A minibinder against a helix-turn-helix domain

The target is a helix-turn-helix domain-containing protein from Micrococcales, and the sequence shown may be one domain of it. Proteins with this fold commonly bind DNA. The binder is an 87-residue minibinder. Every structure and outcome below is a computed prediction of the interface, not a laboratory result.

Target sequence: MTDSTITVTAKRWTHGWELHIGSEDVTQVGSLAHADQQIRDYLDTMDPDVDHSQWTINLVPDQGYEEISQARQARREAEAAEALAAQKIRHVVHTMRHSRGYSITDTAALLGISRARVSQLEKGTDDLVA
Starting binder sequence: DEEEEEEEEEEDQRRDVQRYMERLIKALKNRDDNEDTEELLPDVRKIRAEPLASSDSDYDDIGEMFRKLNRIQRKFKKALKKKRKKR

Modelled complex:
Amino acid sequence: MTDSTITVTAKRWTHGWELHIGSEDVTQVGSLAHADQQIRDYLDTMDPDVDHSQWTINLVPDQGYEEISQARQARREAEAAEALAAQKIRHVVHTMRHSRGYSITDTAALLGISRARVSQLEKGTDDLVA
Amino acid sequence: DEEEEEEEEEEDQRRDVQRYMERLIKALKNRDDNEDTEELLPDVRKIRAEPLASSDSDYDDIGEMFRKLNRIQRKFKKALKKKRKKR
Repeated sequence: MTDSTITVTAKRWTHGWELHIGSEDVTQVGSLAHADQQIRDYLDTMDPDVDHSQWTINLVPDQGYEEISQARQARREAEAAEALAAQKIRHVVHTMRHSRGYSITDTAALLGISRARVSQLEKGTDDLVA
Repeated sequence: DEEEEEEEEEEDQRRDVQRYMERLIKALKNRDDNEDTEELLPDVRKIRAEPLASSDSDYDDIGEMFRKLNRIQRKFKKALKKKRKKR
């Protein structure tokens, strides 16, 4: 028990997926849905004196990993940007309405959104009614 | 060309199933004082002694070997977990 993170390469073949754990160890699953459990079971079997329950298993395919990783990161970044934009819009609405005293109508005009949307954001709830 | 690539891929997978098998044998030998695992080593050795035919159906044989090895590996883990719980 010296490494809390391992990378396992999944290689597709006719009957499922080979799971390559380093250069010497290999096991197999029919579906990647079972890969995490099989890898832990394999490690617990082959090195039973080490507790693998806390290990992080980084499962990667042997092909297309960079493209998958980039797509996942882009999705994560888009989700974070959407959350930040919602936070910023709510803050701006609060500032315009309460710190500067702008009317709901004027606030909506400045932000390019409906008066109903301004009222919803002002209450601290985000109703996604288009 | 496609035939040559399939033969090379099949040979790699034969090697991979042999690695899994030899690793499992090594682990079982290290635990040969466990009554619950005594029968598993002969089971793996029986699989190892099976001749690997170089026929067109070698993929099916390799797949069956992987499934057999997975079953033995799970029995082995169960035996280790049962003994560890007593301690």

The target's site has three parts. At one end, a loop carries Trp13, Thr14 and His15. In the middle, strands and a short loop present an acidic patch (Glu18, Glu24, Asp25) beside Val26, Thr27 and Gln28, with Lys11 and His20 nearby. At the other end, a helix offers Gln38, Asp41, Tyr42, Asp44, Thr45 and Met46, followed by Pro48 and Asp49. The binder covers the site with its helices 1 and 3. Each design below is compared with the baseline, the best design so far, which at first is the starting binder.

Design 1. The swaps are Tyr20→Ala in helix 1 and Gln73→His in helix 3. In the baseline, Tyr20 hydrogen-bonds to the target's Thr27 and packs against Thr27 and Tyr42. Gln73 hydrogen-bonds to Gln38, Thr45 and the backbone of Asp41. Variant Tyr20→Ala, Gln73→His is predicted to be strongly affinity-lowering, and the baseline stays. The model finds no docked arrangement it trusts, so no new contacts can be read. Alanine is too small to replace tyrosine's ring and hydroxyl, which may contribute, but the two swaps are not separated.

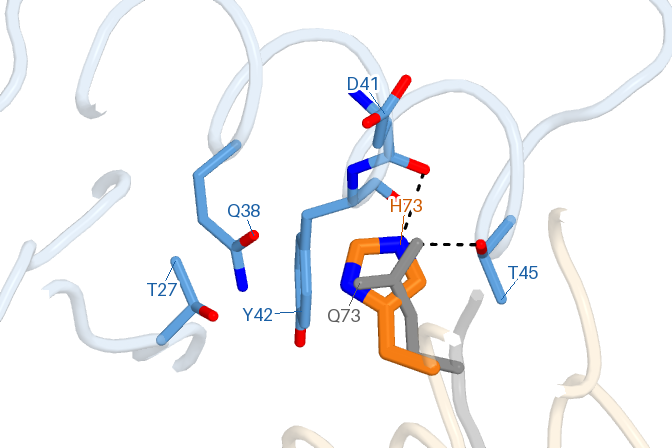
Binder swap Gln73→His near the target's Thr27, Gln38, Asp41, Tyr42 and Thr45, with the old side chain gray, the new one orange and the target's residues blue. These views use one predicted model apiece and draw its polar contacts as dashes; only those that persist from model to model count as bonds in the text.

Design 2. The swaps are Leu24→Met in helix 1 and Phe76→Gln in helix 3. Leu24 packs on the target's Met46, and Phe76 packs on Thr45. Binding after Leu24→Met and Phe76→Gln is predicted to be far weaker, so the baseline is unchanged. Again the predicted complex is too uncertain to show new contacts. Glutamine is polar where phenylalanine offered a greasy ring, a plausible part of the loss.

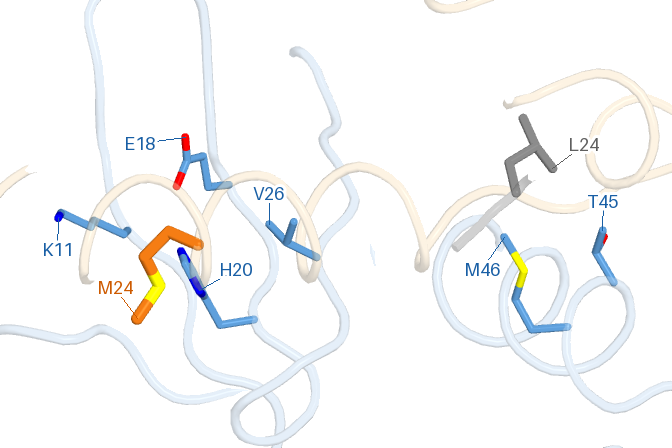
Binder swap Leu24→Met, laid onto the earlier design's pose, near the target's Lys11, Glu18, His20, Val26, Thr45 and Met46.

Design 3. The swaps are Asp16→Val in helix 1 and Gln73→Leu in helix 3. Asp16 lies against the target's Glu18 and Val26, with its negative charge close to that of Glu18. Gln73 has the polar contacts described in Design 1. The binding outcome for Asp16→Val, Gln73→Leu, with the baseline as the point of comparison, is a predicted gain, and this design becomes the new baseline. Val16 still touches Glu18 and Val26, while Leu73 packs on Asp41, Tyr42 and Thr45. Removing the like charge near Glu18 probably helps, though the pair was tested together.

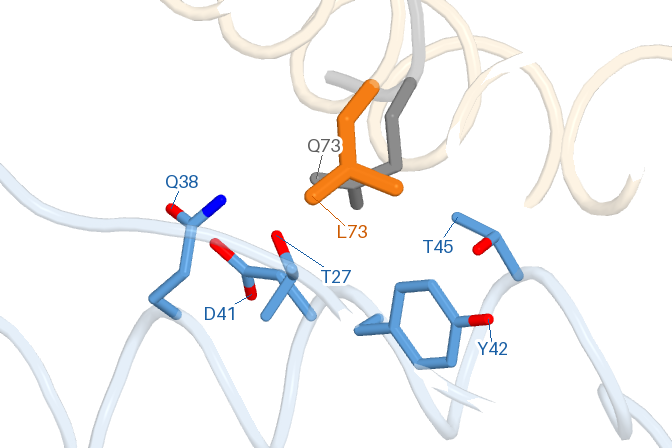
Binder swap Gln73→Leu near the target's Thr27, Gln38, Asp41, Tyr42 and Thr45.

Design 4. The swaps are Asp12→Ser in helix 1 and Lys77→Phe in helix 3. Asp12 forms a salt bridge with the target's Lys11, and Lys77 forms salt bridges with Asp41 and Asp44. The interface of Asp12→Ser, Lys77→Phe against the target is likely worse than that of the baseline, which is kept. Ser12 hardly reaches Lys11, and Phe77 rests on the two aspartates without pairing with their charge. The lost salt bridges are a reasonable explanation.

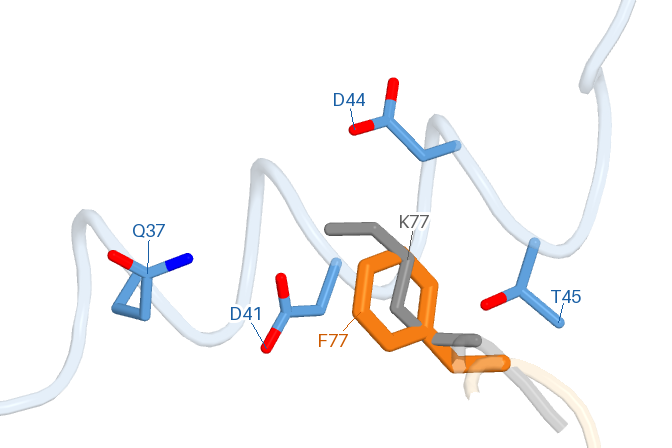
Binder swap Lys77→Phe near the target's Gln37, Asp41, Asp44 and Thr45.

Design 5. The swaps are Tyr59→Leu, Gly63→Lys and Phe66→Tyr, all in helix 3. Tyr59 packs on the target's Trp13 and Thr14, and its backbone hydrogen-bonds to His15. Gly63 has only slight contact with Trp13 and His15, while Phe66 packs on Trp13 and Gln28. Variant Tyr59→Leu, Gly63→Lys, Phe66→Tyr is predicted to be affinity-enhancing and becomes the new baseline. Leu59 keeps Trp13 and Thr14 but loses the bond to His15, Lys63 now packs on His15, and Tyr66 keeps both of its neighbors. Elsewhere, the binder's Glu9 gains hydrogen bonds to Thr14. Lysine's longer side chain may help by covering more of the loop, but no swap here is isolated.

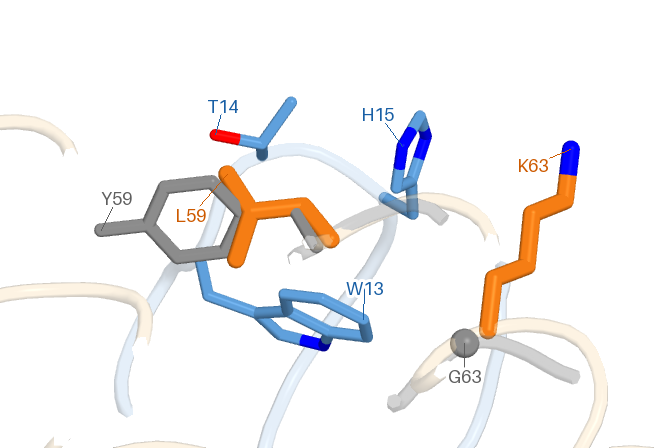
Binder swaps Tyr59→Leu and Gly63→Lys near the target's Trp13, Thr14 and His15.

Design 6. The swaps are Tyr66→Met, Asn70→Phe and Leu80→Phe, all in helix 3. Tyr66 packs on the target's Trp13 and Gln28. Asn70 hydrogen-bonds to Gln38 and to the backbone of Gln28, and Leu80 packs on Thr45 and Pro48. Binding after these three swaps is predicted to be far weaker, and the baseline stands. No dependable pose emerges. Phenylalanine cannot replace the side-chain hydrogen bonds of asparagine, which may be part of the cause.

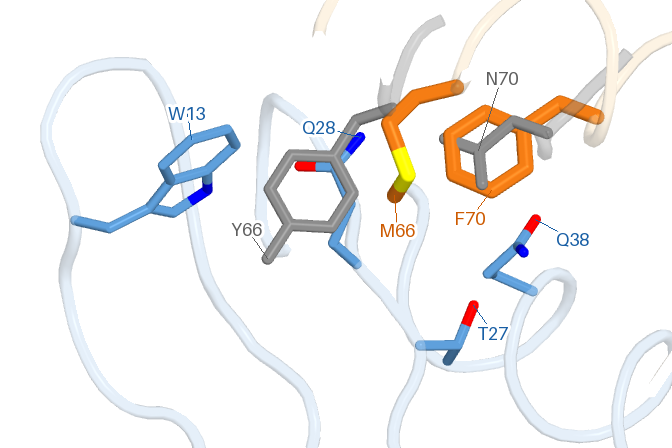
Binder swaps Asn70→Phe and Tyr66→Met near the target's Trp13, Thr27, Gln28 and Gln38.

Design 7. The swaps are Gln13→Tyr and Val16→Glu in helix 1, and Lys77→Asp in helix 3. Gln13 packs on the target's Trp13 and Glu18 and hydrogen-bonds to Glu18. Val16 packs on Glu18 and Val26, and Lys77 pairs with Asp41 and Asp44. The binding outcome for Gln13→Tyr, Val16→Glu, Lys77→Asp, compared with the baseline, is a large predicted loss, so the baseline remains. The model gives no reliable placement. Two of the swaps put negative charge where the target is already acidic, a likely source of repulsion.

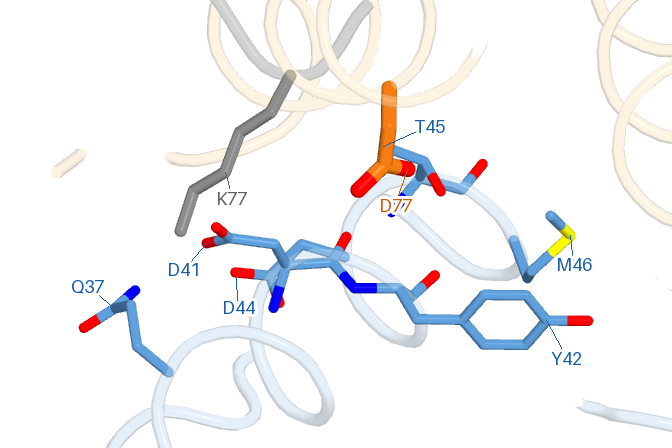
Binder swap Lys77→Asp, laid onto the earlier design's pose, near the target's Gln37, Asp41, Tyr42, Asp44, Thr45 and Met46.

Design 8. The swaps are Val16→Arg in helix 1, and Asp60→Glu and Lys77→Arg in helix 3. Val16 packs on the target's Glu18 and Val26, Asp60 hydrogen-bonds to His15, and Lys77 pairs with Asp41 and Asp44. The interface of Val16→Arg, Asp60→Glu, Lys77→Arg is likely worse than that of the baseline, which is retained. Arg16 gains a salt bridge with Glu18 but sits close to Lys11, another positive charge. Glu60 keeps its bond, and Arg77 pairs only with Asp44. Glu9 also loses its hydrogen bonds to Thr14. The new salt bridge evidently does not make up for these changes.

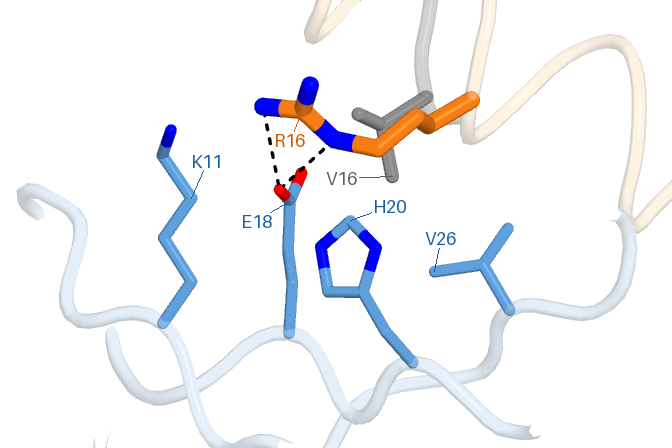
Binder swap Val16→Arg near the target's Lys11, Glu18, His20 and Val26.

Design 9. The swaps are Asp1→Ser in the leading loop and Arg23→Asn in helix 1. Asp1 has no lasting contact with the target, while Arg23 forms a salt bridge with Asp25 and packs on Met46. Variant Asp1→Ser, Arg23→Asn is predicted to be affinity-preserving, and the baseline is not replaced. Ser1 also stays clear of the target. Asn23 hydrogen-bonds to Tyr42 and the backbone of Glu24 and still packs on Met46. These new polar contacts may offset the lost salt bridge.

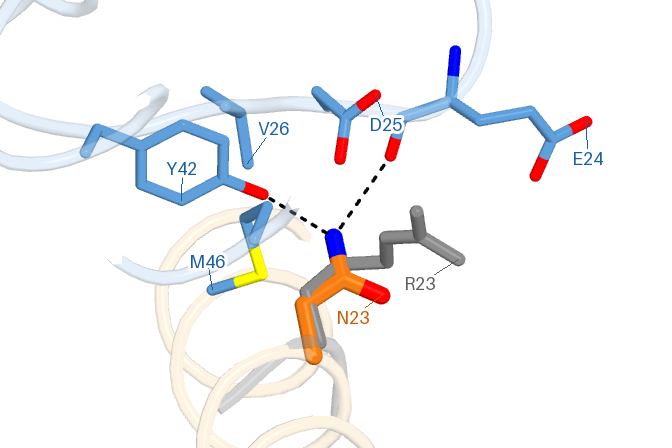
Binder swap Arg23→Asn near the target's Glu24, Asp25, Val26, Tyr42 and Met46.

Design 10. The swaps are Arg19→Lys in helix 1, and Asp60→Glu and Leu73→Ile in helix 3. Arg19 hydrogen-bonds to the backbone of the target's Ser23 and packs on Val26. Asp60 hydrogen-bonds to His15, and Leu73 packs on Asp41, Tyr42 and Thr45. Binding after these swaps is predicted to be much weaker, so the baseline holds. Lys19 keeps its bond and Ile73 keeps its neighbors, but Glu60 makes little contact with His15. Arg23 also loses Met46, and Leu80 loses Thr45. These modest changes do not fully explain so large a drop.

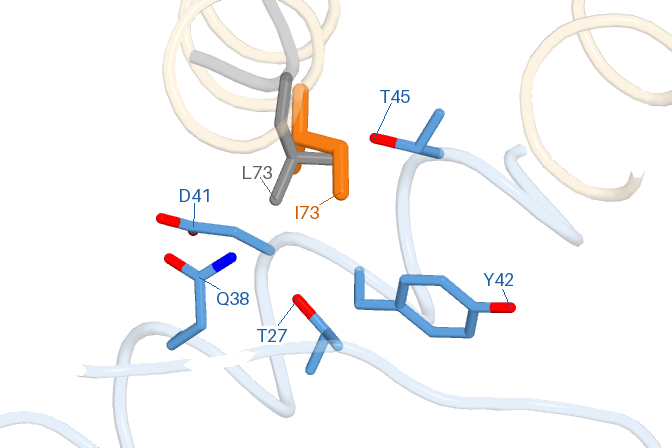
Binder swap Leu73→Ile near the target's Thr27, Gln38, Asp41, Tyr42 and Thr45.

Design 11. The swaps are Arg19→Gln and Arg23→Asn, both in helix 1. Arg19 contacts the target's Ser23 backbone and Val26, and Arg23 contacts Asp25 and Met46. The binding outcome for Arg19→Gln, Arg23→Asn, set against the baseline, is a predicted wash, and the baseline carries on. Gln19 loses the hydrogen bond but packs on Glu24 and Val26. Asn23 bonds to Tyr42 and the backbone of Glu24, as in Design 9. Polar side chains seem able to stand in for both arginines here.

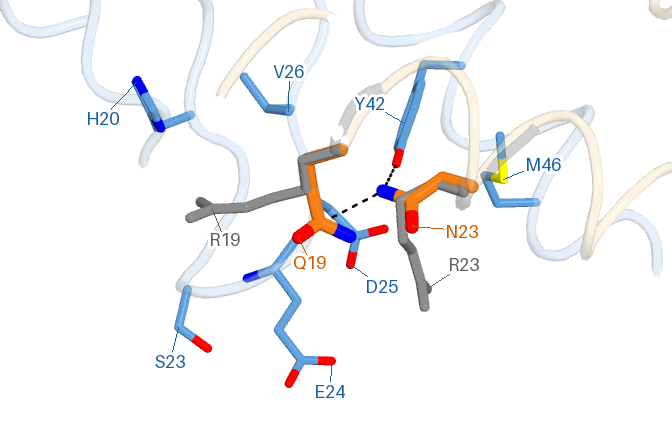
Binder swaps Arg23→Asn and Arg19→Gln near the target's His20, Ser23, Glu24, Asp25, Val26, Tyr42 and Met46.

Design 12. The swaps are Leu59→Phe and Leu73→Ile, both in helix 3. Leu59 packs on the target's Trp13 and Thr14, and Leu73 on Asp41, Tyr42 and Thr45. The interface of Leu59→Phe, Leu73→Ile is likely worse than that of the baseline, which stays in place. Both new residues touch the same neighbors as before, but Glu9 loses its hydrogen bonds to Thr14. The bulkier Phe59 may disturb that end of the interface, though the contacts do not settle it.

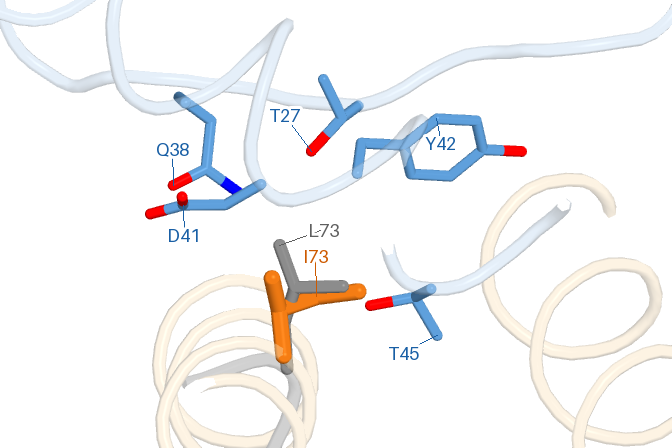
Binder swap Leu73→Ile near the target's Thr27, Gln38, Asp41, Tyr42 and Thr45.

Design 13. The swaps are Asp12→Leu and Arg23→Glu in helix 1, and Tyr66→Trp in helix 3. Asp12 has only marginal contact with the target's Lys11, Arg23 pairs with Asp25, and Tyr66 packs on Trp13 and Gln28. Variant Asp12→Leu, Arg23→Glu, Tyr66→Trp is predicted to be strongly affinity-lowering, leaving the baseline as it was. Leu12 changes little, and Trp66 keeps its two neighbors. Glu23, however, lies close to Glu24 and Asp25, so charge repulsion is a likely contributor.

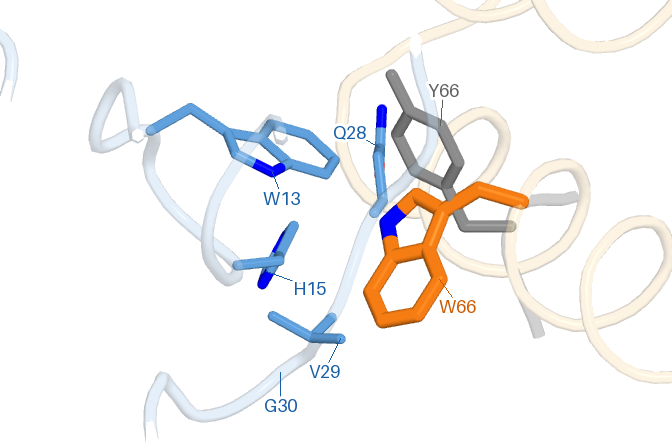
Binder swap Tyr66→Trp near the target's Trp13, His15, Gln28, Val29 and Gly30.

Design 14. The swaps are Tyr20→Val in helix 1, and Asp60→Gln and Tyr66→Gln in helix 3. Tyr20 bonds to the target's Thr27 and packs on Thr27 and Tyr42. Asp60 hydrogen-bonds to His15, and Tyr66 packs on Trp13 and Gln28. Binding after these swaps is predicted to be far weaker, and the baseline is kept. The modelled complex is not trustworthy enough to read. Two aromatic rings are lost at once, which probably matters, but the shares cannot be divided.

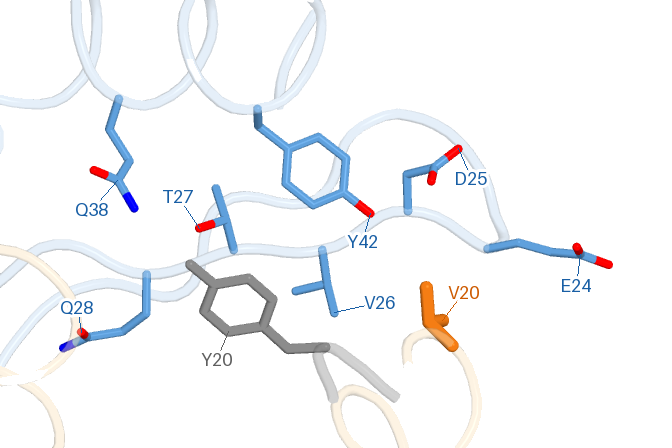
Binder swap Tyr20→Val, laid onto the earlier design's pose, near the target's Glu24, Asp25, Val26, Thr27, Gln28, Gln38 and Tyr42.

Design 15. The swaps are Glu9→Arg in helix 1, and Tyr66→Leu and Phe76→Tyr in helix 3. Glu9 packs on the target's Trp13 and hydrogen-bonds to Thr14, including its backbone. Tyr66 packs on Trp13 and Gln28, and Phe76 on Thr45. The binding outcome for Glu9→Arg, Tyr66→Leu, Phe76→Tyr, relative to the baseline, is a large predicted loss, so the baseline survives. Leu66 and Tyr76 keep their neighbors, but Arg9 makes no lasting contact. Losing Glu9's contacts may account for part of the drop.

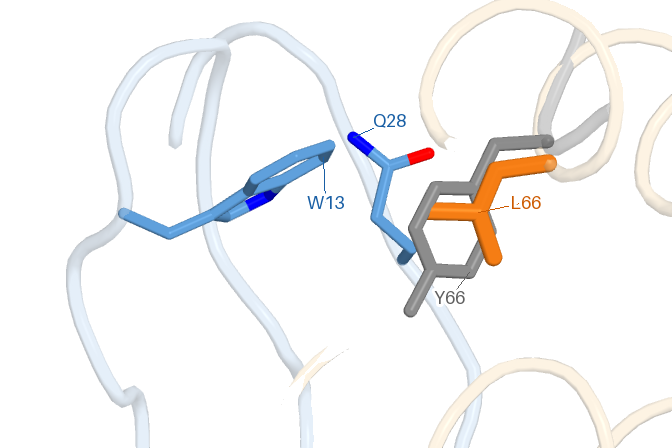
Binder swap Tyr66→Leu near the target's Trp13 and Gln28.

Design 16. The swaps are Arg23→Tyr in helix 1 and Leu73→Val in helix 3. Arg23 pairs with the target's Asp25 and packs on Met46, while Leu73 packs on Asp41, Tyr42 and Thr45. The interface of Arg23→Tyr, Leu73→Val is likely far worse than that of the baseline, which is not replaced. Tyr23 hydrogen-bonds to Glu24 and packs on Glu24, Asp25 and Met46. Val73 reaches only Asp41, and Leu80 loses Thr45. Valine's smaller side chain plausibly leaves the helix end of the site less well filled.

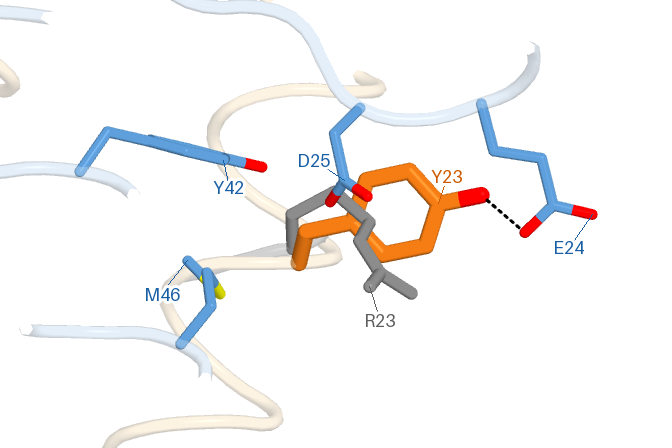
Binder swap Arg23→Tyr near the target's Glu24, Asp25, Tyr42 and Met46.

The best design overall is the one from Design 5. It differs from the starting binder by Asp16→Val, Tyr59→Leu, Gly63→Lys, Phe66→Tyr and Gln73→Leu, and is predicted to bind far better than the start.

Final binder sequence: DEEEEEEEEEEDQRRVVQRYMERLIKALKNRDDNEDTEELLPDVRKIRAEPLASSDSDLDDIKEMYRKLNRILRKFKKALKKKRKKR

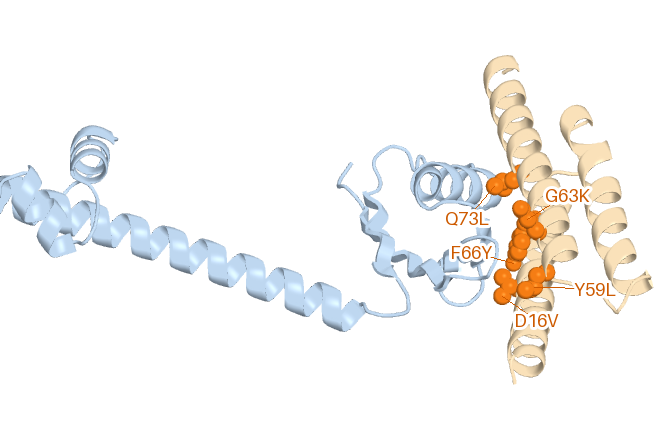
The whole final complex, with the target pale blue, the binder pale orange and the side chains that differ from the start shown as orange spheres.

What this target wants from a binder

At the Trp13 end, the predictions favor Leu59, Lys63 and Tyr66 as a set, with Glu9 bonding to Thr14. Every replacement of Tyr66 comes with a large predicted loss, but always alongside other swaps, so its own share is unknown.

In the middle, they favor a small, uncharged side chain at position 16. Acids there face Glu18, and arginine did not help in the one combination that had it. Tyr20 is best left alone, since both smaller replacements appear in failed predictions. Position 23 accepts arginine or asparagine about equally, while glutamate looks risky beside Glu24 and Asp25.

At the helix end, they favor leucine at 73. The branched isoleucine and valine appear only in weaker designs, though never alone. Lysine suits position 77, where it pairs with both Asp41 and Asp44. Phenylalanine, aspartate and arginine all came with predicted losses there.

The broad lesson is to meet the acidic patches with positive or neutral side chains, avoid adding negative charge beside them, and keep well-fitted greasy and aromatic contacts at the two ends.